Client: The target is a TetR family transcriptional regulator from Cystobacterineae.

Target sequence: MSSDPRTAIMGAAGEVFARFGFKKASVEDIARRAGVGKGSIYLHFESKEALFEACVERAHDESLAELNARVRRAKTPEAQVRAYIQCKQEQHTREPAGHRLELSTIFELGLQAAHLLPKMLENDAAVLARILEEGVEQGVFTVAEPRSVARGFVSLLSQLTIKFMPDGTGAALMESVDRCFDIFIRGLLKQPPH

Starting minibinder: DDPDSGEGRLMHNLDVLIGFLESLQTLINLDKASGGDTGDPAVQEQIDFLVRFRKAHSSDPEKLQIVINNVKDFNRANGRSPAIEVLIRRLEE

This is the structural model for those sequences.
Amino acid sequence: MSSDPRTAIMGAAGEVFARFGFKKASVEDIARRAGVGKGSIYLHFESKEALFEACVERAHDESLAELNARVRRAKTPEAQVRAYIQCKQEQHTREPAGHRLELSTIFELGLQAAHLLPKMLENDAAVLARILEEGVEQGVFTVAEPRSVARGFVSLLSQLTIKFMPDGTGAALMESVDRCFDIFIRGLLKQPPH
Amino acid sequence: DDPDSGEGRLMHNLDVLIGFLESLQTLINLDKASGGDTGDPAVQEQIDFLVRFRKAHSSDPEKLQIVINNVKDFNRANGRSPAIEVLIRRLEE
């Protein structure tokens, strides 16, 4: 499985795209990093555009797989919400070692990925919405609009990525964010009739 | 999900973009909730955050202009919020 040339090409491509952006990324550099010929890349991918989209889609699929696995291990709807939030916090606050961020490159990548971003956010929100819907069905949660609430929460979680980047203020902010998450979770719980 | 893989580094960059765009939308929403009062403390706190983020991640004047142009484009597409106009001015400083 890990010896798949397609996987090796996508790993190399992800690094080149992350480092140089889409326009400056070279299929030749990708081939060299992957240990394959340039023609081999085109056997697997129609274009640099298709390769980039495949990289983004696979990275997101892996993120969703991790998220679903964490949620499935939790035994109650409340524990599933906590697992969801913890997993997303970890995903959004992980910073690659030695990674150098340049906003102009980030926007260039975003222009190339723009048609994929809404689906990625929708997929993340659908996982939480499903947990909330199941909790309502079990009589554990009271949530009027699970999909709307889930989408709003994904927006808040996604902003954590830029809150933890340079100047070191993220740790103190995270304690406040954790308290807000606890209030959110407690607000989901259906009150006993008495 | 290995953040140090090539795909992990790419995904991190896209997460940064998503976070930035969602933060701009939050600024618009805060401004609407304030009744358009860009002096509102919550509006100003969000602007201050975005200015600090830009300062930490953009030192090249040409590259900064790319960021500013994208924020301007976002603002035009989203109803030309006065709060985003204030942000743009702060980014140009």
């Amino acid at each position: 499985m890990s010896s798949d040339p397609r996987t090796a090409i996508m790993g190399a491509a992800g690094e080149v795209f992350a480092r140089f952006g889409f326009k400056k990324a070279s299929v030749e550099d990708i081939a060299r990093r992957a240990g394959v010929g340039k023609g081999s890349i085109y056997l697997h991918f129609e274009s640099k555009e298709a390769l980039f989209e495949a990289c983004v889609e696979r990275a997101h699929d892996e993120s969703l797989a991790e998220l679903n696995a964490r949620v499935r291990r939790a035994k109650t709807p409340e524990a599933q919400v906590r697992a969801y939030i913890q997993c997303k916090q970890e995903q959004h606050t992980r910073e690659p070692a030695g990674h150098r961020l340049e906003l102009s490159t980030i926007f260039e990548l975003g222009l190339q990925a723009a048609h994929l971003l809404p689906k990625m956010l929708e997929n993340d929100a659908a996982v939480l919405a499903r947990i909330l819907e199941e909790g309502v069905e079990q009589g554990v949660f009271t949530v009027a609009e699970p999909r709307s609430v889930a989408r709003g929460f994904v927006s808040l979680l996604s902003q954590l990525t830029i809150k933890f980047m340079p100047d070191g203020t993220g740790a103190a902010l995270m304690e406040s964010v954790d308290r807000c998450f606890d209030i959110f979770i407690r607000g989901l719980l259906k009150q006993p009739p008495h | 999900d290995d953040p140090d893989s090539g795909e992990g580094r790419l995904m991190h960059n896209l997460d940064v973009l998503i976070g930035f765009l969602e933060s701009l939308q939050t600024l618009i929403n805060l401004d609407k909730a304030s009744g358009g009062d860009t002096g509102d403390p919550a509006v100003q706190e969000q602007i201050d955050f975005l200015v600090r983020f830009r300062k930490a991640h953009s030192s090249d004047p040409e590259k900064l202009q790319i960021v500013i142009n994208n924020v301007k484009d976002f603002n035009r597409a989203n109803g030309r919020s006065p709060a985003i106009e204030v942000l743009i001015r702060r980014l140009e400083e």

Consultant: Every complex here is a model, and every binding outcome is predicted from those models rather than measured.

Client: What do R9→L in the binder's helix 1 and H57→N in helix 2 do together?

Consultant: Predicted affinity is lower than for the start, our baseline. L9 still touches target P96, but loses arginine's salt bridge to E15 and hydrogen bond to the A97 backbone. N57 keeps target L103 while losing L101 and M165. Either edit could be responsible.

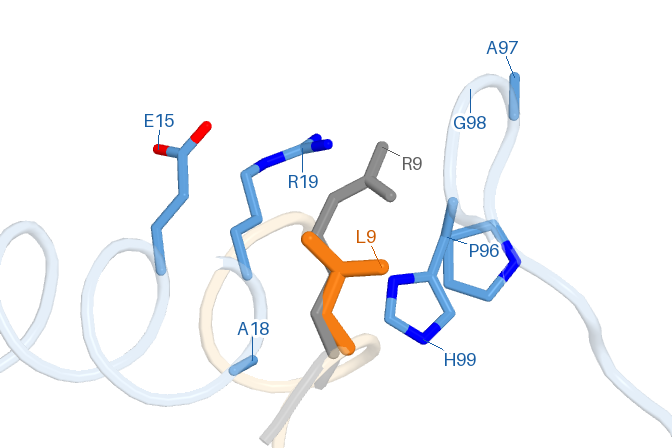
R9→L beside target E15, P96 and A97, with the old side chain gray, the new one orange and target residues blue. These views use one predicted model apiece and draw its polar contacts as dashes; some don't hold up in repeat predictions, and the text doesn't count them.

Client: And L10→F, in helix 1?

Consultant: Predicted affinity is far lower. L10 sits among target G14, F52, C55, V56 and L109, while this variant cannot be placed reliably. That largely nonpolar pocket may not accommodate a rigid ring.

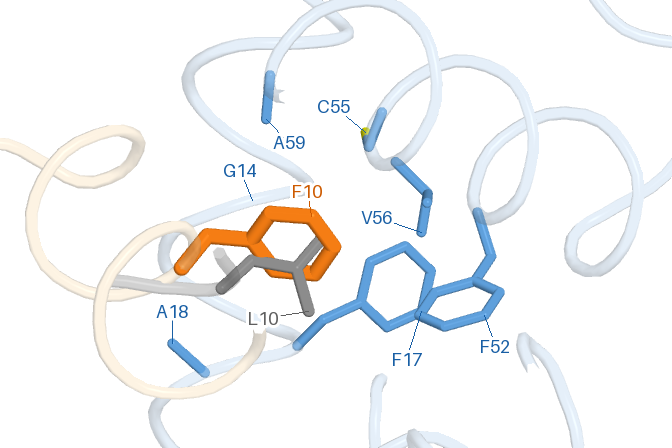
L10→F among target G14, F52, C55 and V56.

Client: What about L10→E?

Consultant: This also gives far lower predicted affinity. The binding arrangement is uncertain, but burying a charge in leucine's greasy pocket would probably be costly.

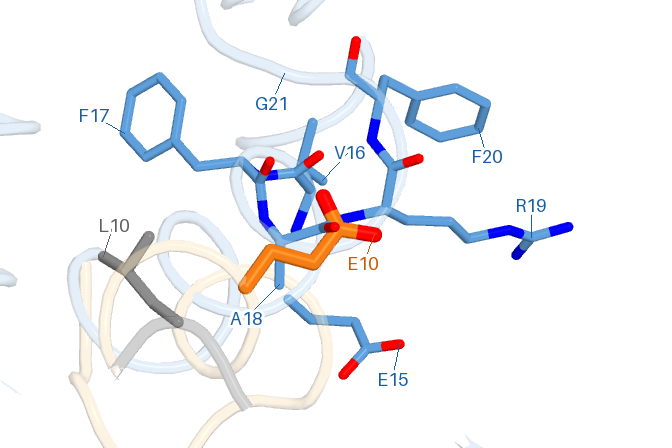
L10→E overlaid on the baseline pose, near target E15, F17 and A18.

Client: Suppose L10→W comes with G6→L, a turn earlier.

Consultant: The pair is much lower in predicted affinity, with no dependable pose. G6 only grazes target G11, G14 and E15. Added bulk there or in the L10 pocket could keep the helix from seating.

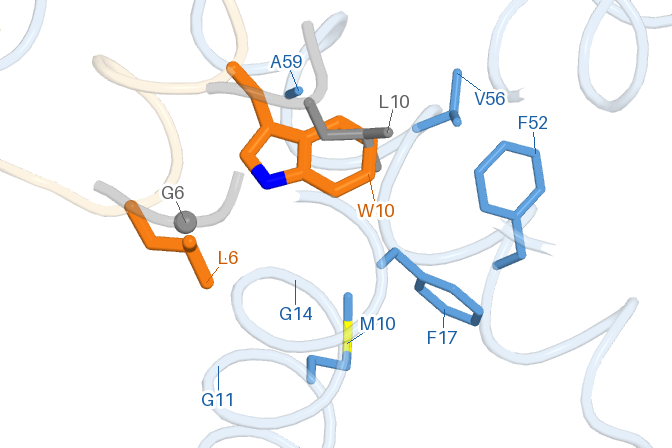
L10→W and G6→L near target G11, G14, F52 and V56.

Client: How do H12→R and G19→A fare, further along helix 1?

Consultant: Predicted affinity falls a long way. R12 keeps the hydrogen bond to target R94's backbone, but rests against R94 instead of E95 and P96. A19 meets target S158 and I162, which glycine only skims. Binder P3, R9 and L10 lose contacts too.

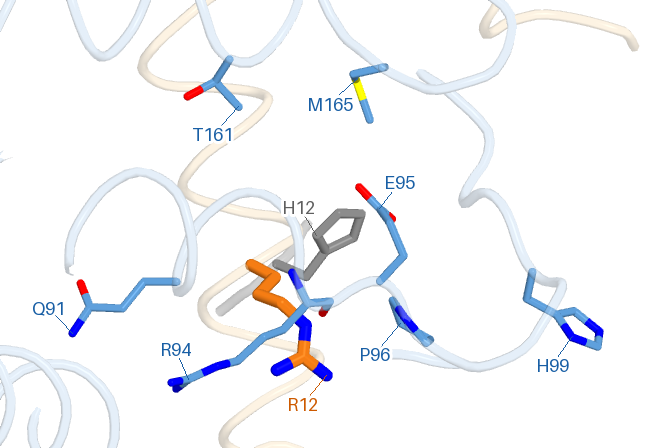
H12→R beside target R94, E95 and P96.

Client: And G19→A alone?

Consultant: Predicted affinity is lower, though less severely, suggesting H12→R adds to the pair's cost. Here A19 touches target F164, and binder N13 loses its hydrogen bond to target A18. Even a methyl group may shift this closely seated helix.

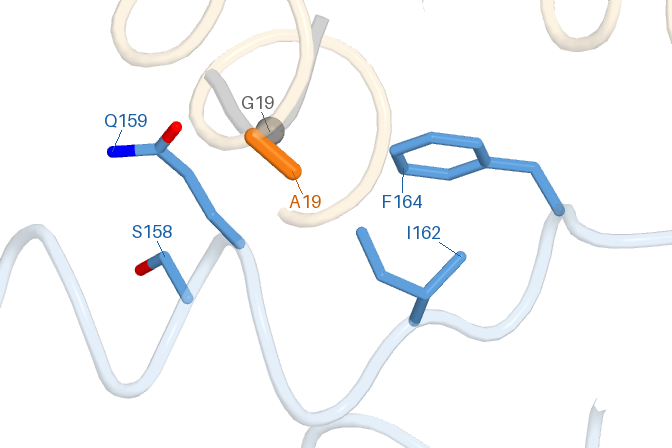
G19→A near target S158, I162 and F164.

Client: What happens with S23→D and T26→S, on the same helix?

Consultant: They give far lower predicted affinity and an unresolved pose. In the baseline, S23 brushes target Q159 and I162, and T26 hydrogen-bonds to Q159. A charge beside nonpolar I162 may be unwelcome, but the edits cannot be separated.

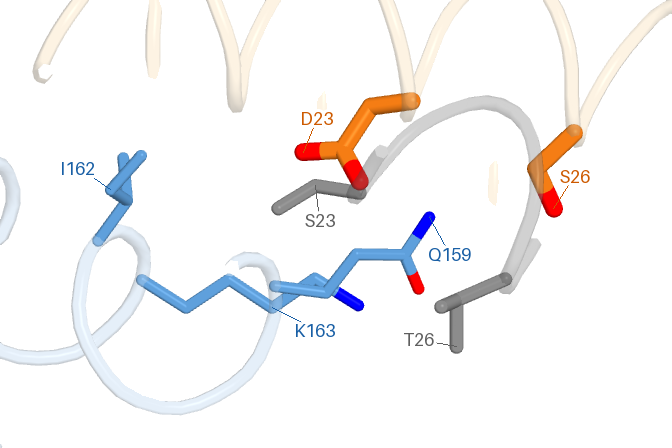
S23→D and T26→S by target Q159, I162 and K163.

Client: Take L14→F with L17→R, in the middle of helix 1.

Consultant: Predicted affinity is much lower, and no trustworthy arrangement emerges. L14 lies against target V56 and L109, and L17 against I106, F107 and G110. Extra bulk, a charge or both may disrupt this hydrophobic face.

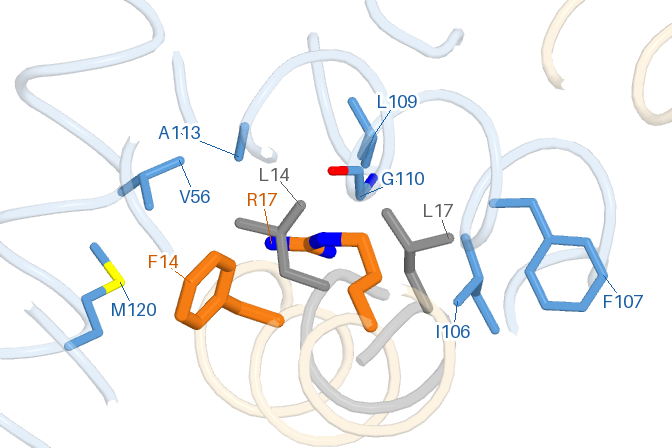
L17→R and L14→F among target V56, I106, F107 and L109.

Client: How about L10→N with F49→V in helix 2?

Consultant: Again predicted affinity is far lower, with placement uncertain. Asparagine is roughly leucine-sized but polar, probably a poor match for that pocket. Valine may also fall short of target I162 and K163, which F49 reaches.

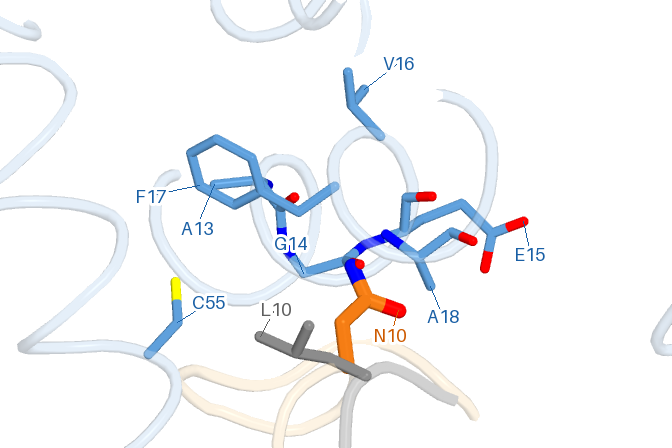
L10→N overlaid on the baseline pose, near target G14, F17 and C55.

Client: And R9→Y with L14→V?

Consultant: Predicted affinity drops steeply, and the pose is unreliable. Tyrosine cannot reproduce the salt bridge to target E15, and shorter valine may leave a gap by target V56 and L109. Neither is tested alone.

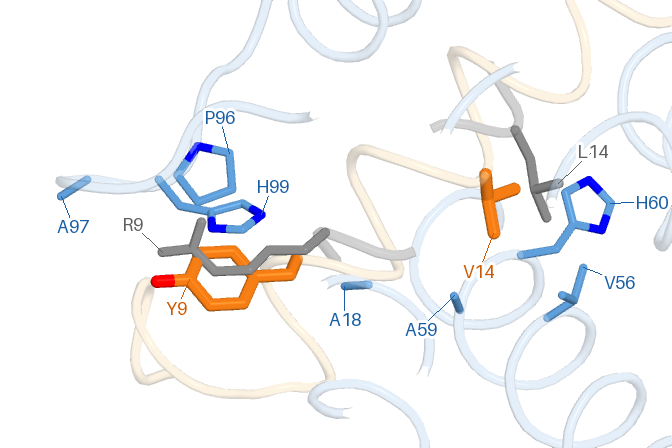
R9→Y and L14→V near target V56, P96 and A97.

Client: What of L10→Y with F20→W, both in helix 1?

Consultant: Far lower predicted affinity results, without a credible pose. Tryptophan enlarges the ring that meets target F107, with unknown effect. The outcome matches every other replacement of L10, consistent with a pocket selective for both shape and nonpolar character.

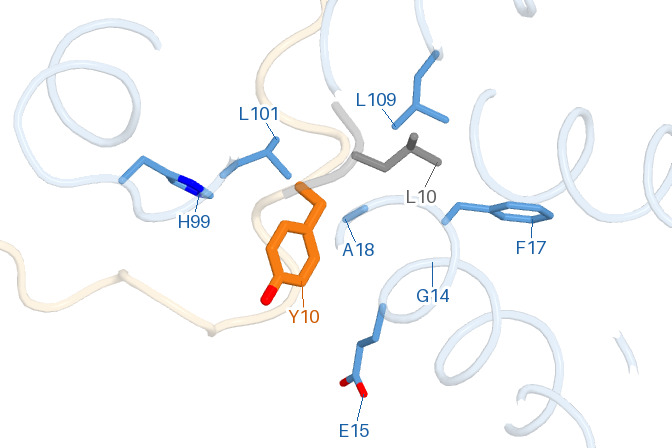
L10→Y near target G14, F17, A18 and L109.

Client: What does N13→T do in that helix?

Consultant: Predicted affinity is about the same, so the start remains the baseline. N13's hydrogen bonds to target H99 and the A18 backbone disappear, while T13 keeps I106 and L109 and adds L101. Nonpolar contact may offset the lost bonds.

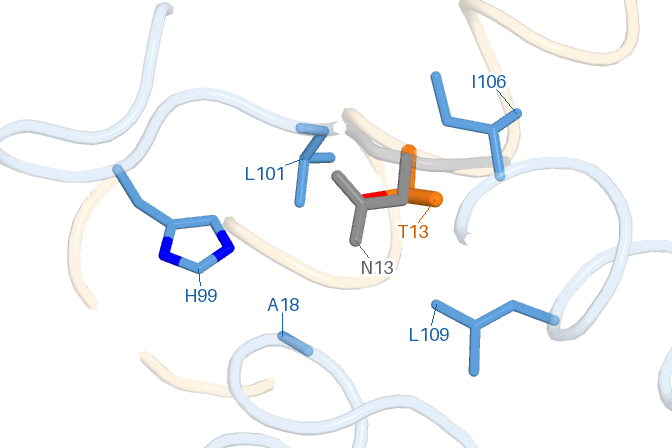
N13→T among target A18, H99, L101 and I106.

Client: And F20→L?

Consultant: Predicted affinity is higher, and this variant becomes the baseline. F20 rests on target F107, whereas L20 reaches both F107 and I162. The smaller, branched side chain seems to fit between them better than a flat ring.

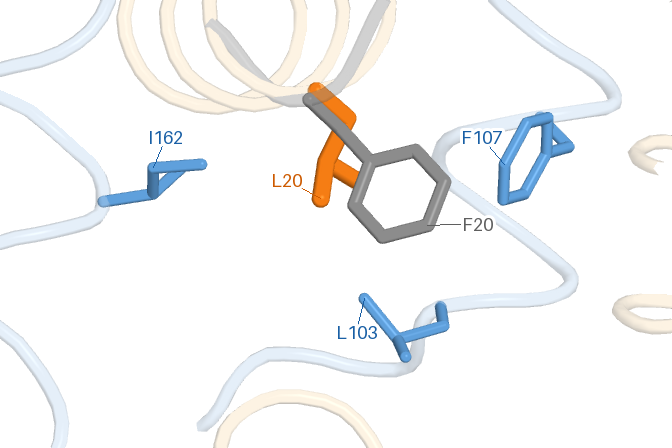
F20→L beside target L103, F107 and I162.

Client: On that baseline, what about M11→L and D15→R in helix 1?

Consultant: Together they give higher predicted affinity, and both carry forward. L11 keeps target A59 but loses M120. Where D15 makes only glancing contact, R15 hydrogen-bonds to target S63 and Q91 and lies against H92. Those bonds may outweigh the like charge of nearby target K88 and binder E22's lost salt bridge to target R151, though neither edit can take sole credit.

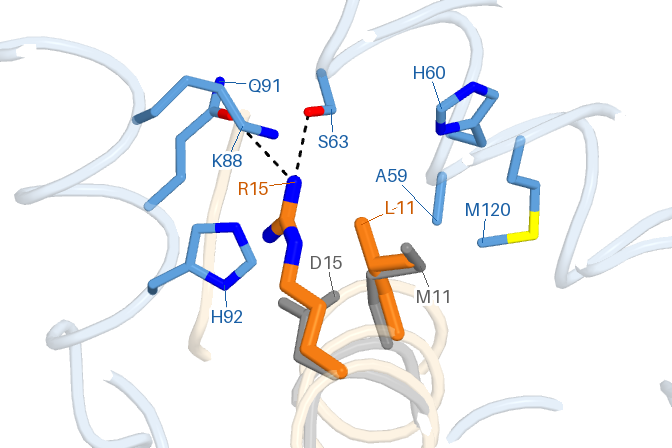
D15→R and M11→L near target A59, S63, K88, Q91 and H92.

Client: How does R9→H compare?

Consultant: It leaves predicted affinity essentially unchanged, so R9 stays. Histidine swaps the salt bridge with target E15 for a hydrogen bond, keeps P96, and gains H99 while losing the A97 bond. A polar link to E15 may be enough.

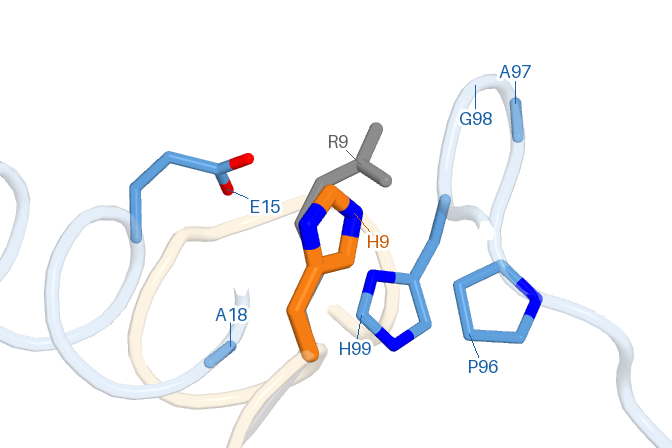
R9→H beside target E15, P96 and H99.

Client: And L20→V with F49→D?

Consultant: Predicted affinity holds roughly level, and neither edit is kept. V20 retains target I162 but loses F107. D49 gives up target I162 and forms a salt bridge with K163, which may compensate for the reduced nonpolar contact.

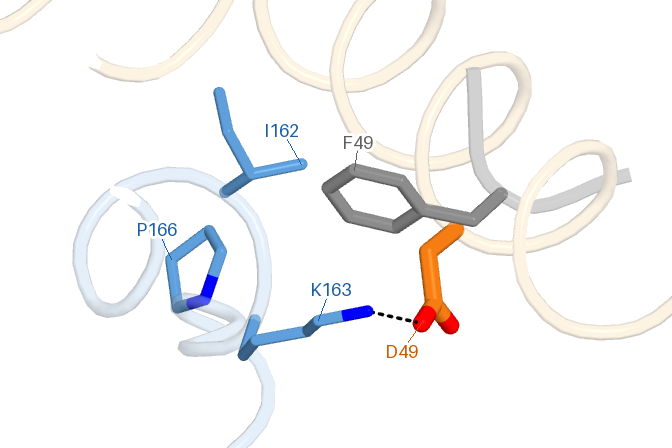
F49→D near target I162, K163 and P166.

Client: What comes of L17→Y?

Consultant: Higher predicted affinity makes this the new baseline. Y17 keeps leucine's contacts with target I106, F107 and G110 and extends to L117, so the ring probably covers this hydrophobic patch more fully. Binder H57 also gains a backbone-to-backbone hydrogen bond with target L103.

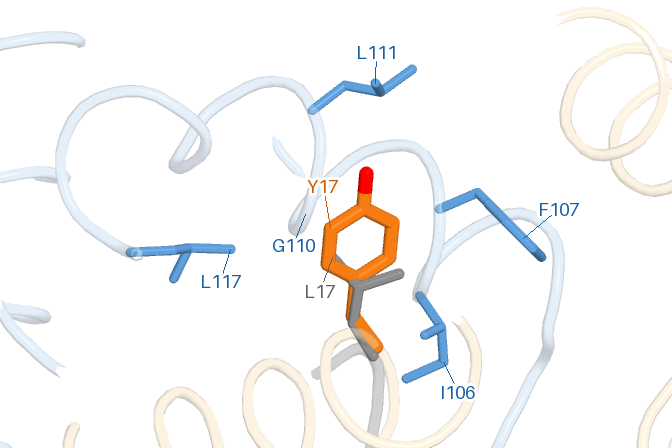
L17→Y among target I106, F107, G110 and L117.

Client: And D1→N, in the binder's opening loop?

Consultant: There is no appreciable change in predicted affinity, so D1 stays. Aspartate touches target S63 and the like-charged E66, while neutral N1 touches E62 and E66. Relieving that repulsion may matter little at a presumably mobile chain end.

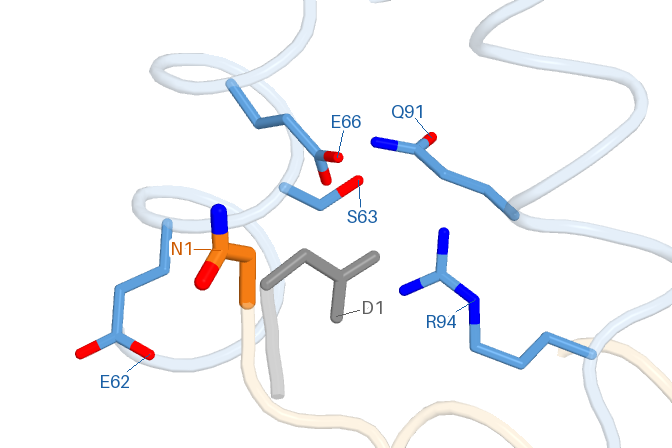
D1→N near target E62, S63 and E66.

Client: Which design is best overall?

Consultant: The one carrying M11→L, D15→R, L17→Y and F20→L. Its predicted affinity is far higher than the start's, and its interface is modelled with confidence.

Final sequence: DDPDSGEGRLLHNLRVYIGLLESLQTLINLDKASGGDTGDPAVQEQIDFLVRFRKAHSSDPEKLQIVINNVKDFNRANGRSPAIEVLIRRLEE

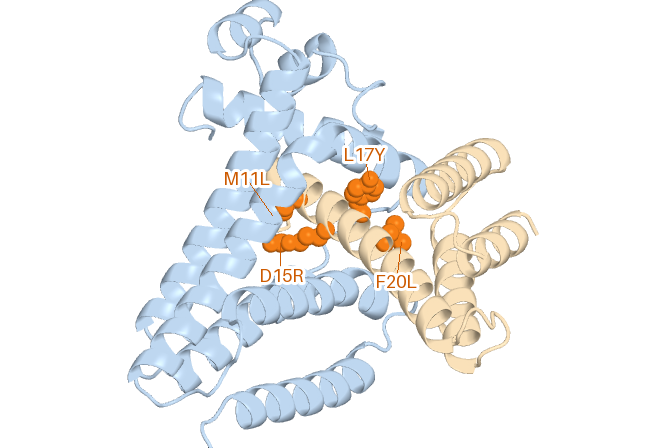
The whole final complex, with the target pale blue, the binder pale orange and side chains that differ from the start as orange spheres.

Client: So what does this target want from a binder?

Consultant: The predictions favor a closely fitted hydrophobic face on helix 1: leucine at 10 against target F52, V56 and L109, with binder L11 and L14 alongside. Size preferences are local, with tyrosine at 17 reaching target L117, but leucine at 20 spanning target F107 and I162.

Around that face, the favored design uses polar side chains: R15 bonds to target S63 and Q91, N13 to A18 and H99, and T26 to Q159. From helix 2, F49, F53 and H57 cover the target's L101, L103, I162 and K163. Positions 1, 9, 13 and 49 tolerate certain swaps that offer alternative contacts.

The predictions argue against aromatic, charged or polar residues at 10, and against enlarging G19 even to alanine. Arginine at 12 or 17, resizing L14 and aspartate at 23 also look risky, though that evidence comes only from paired edits.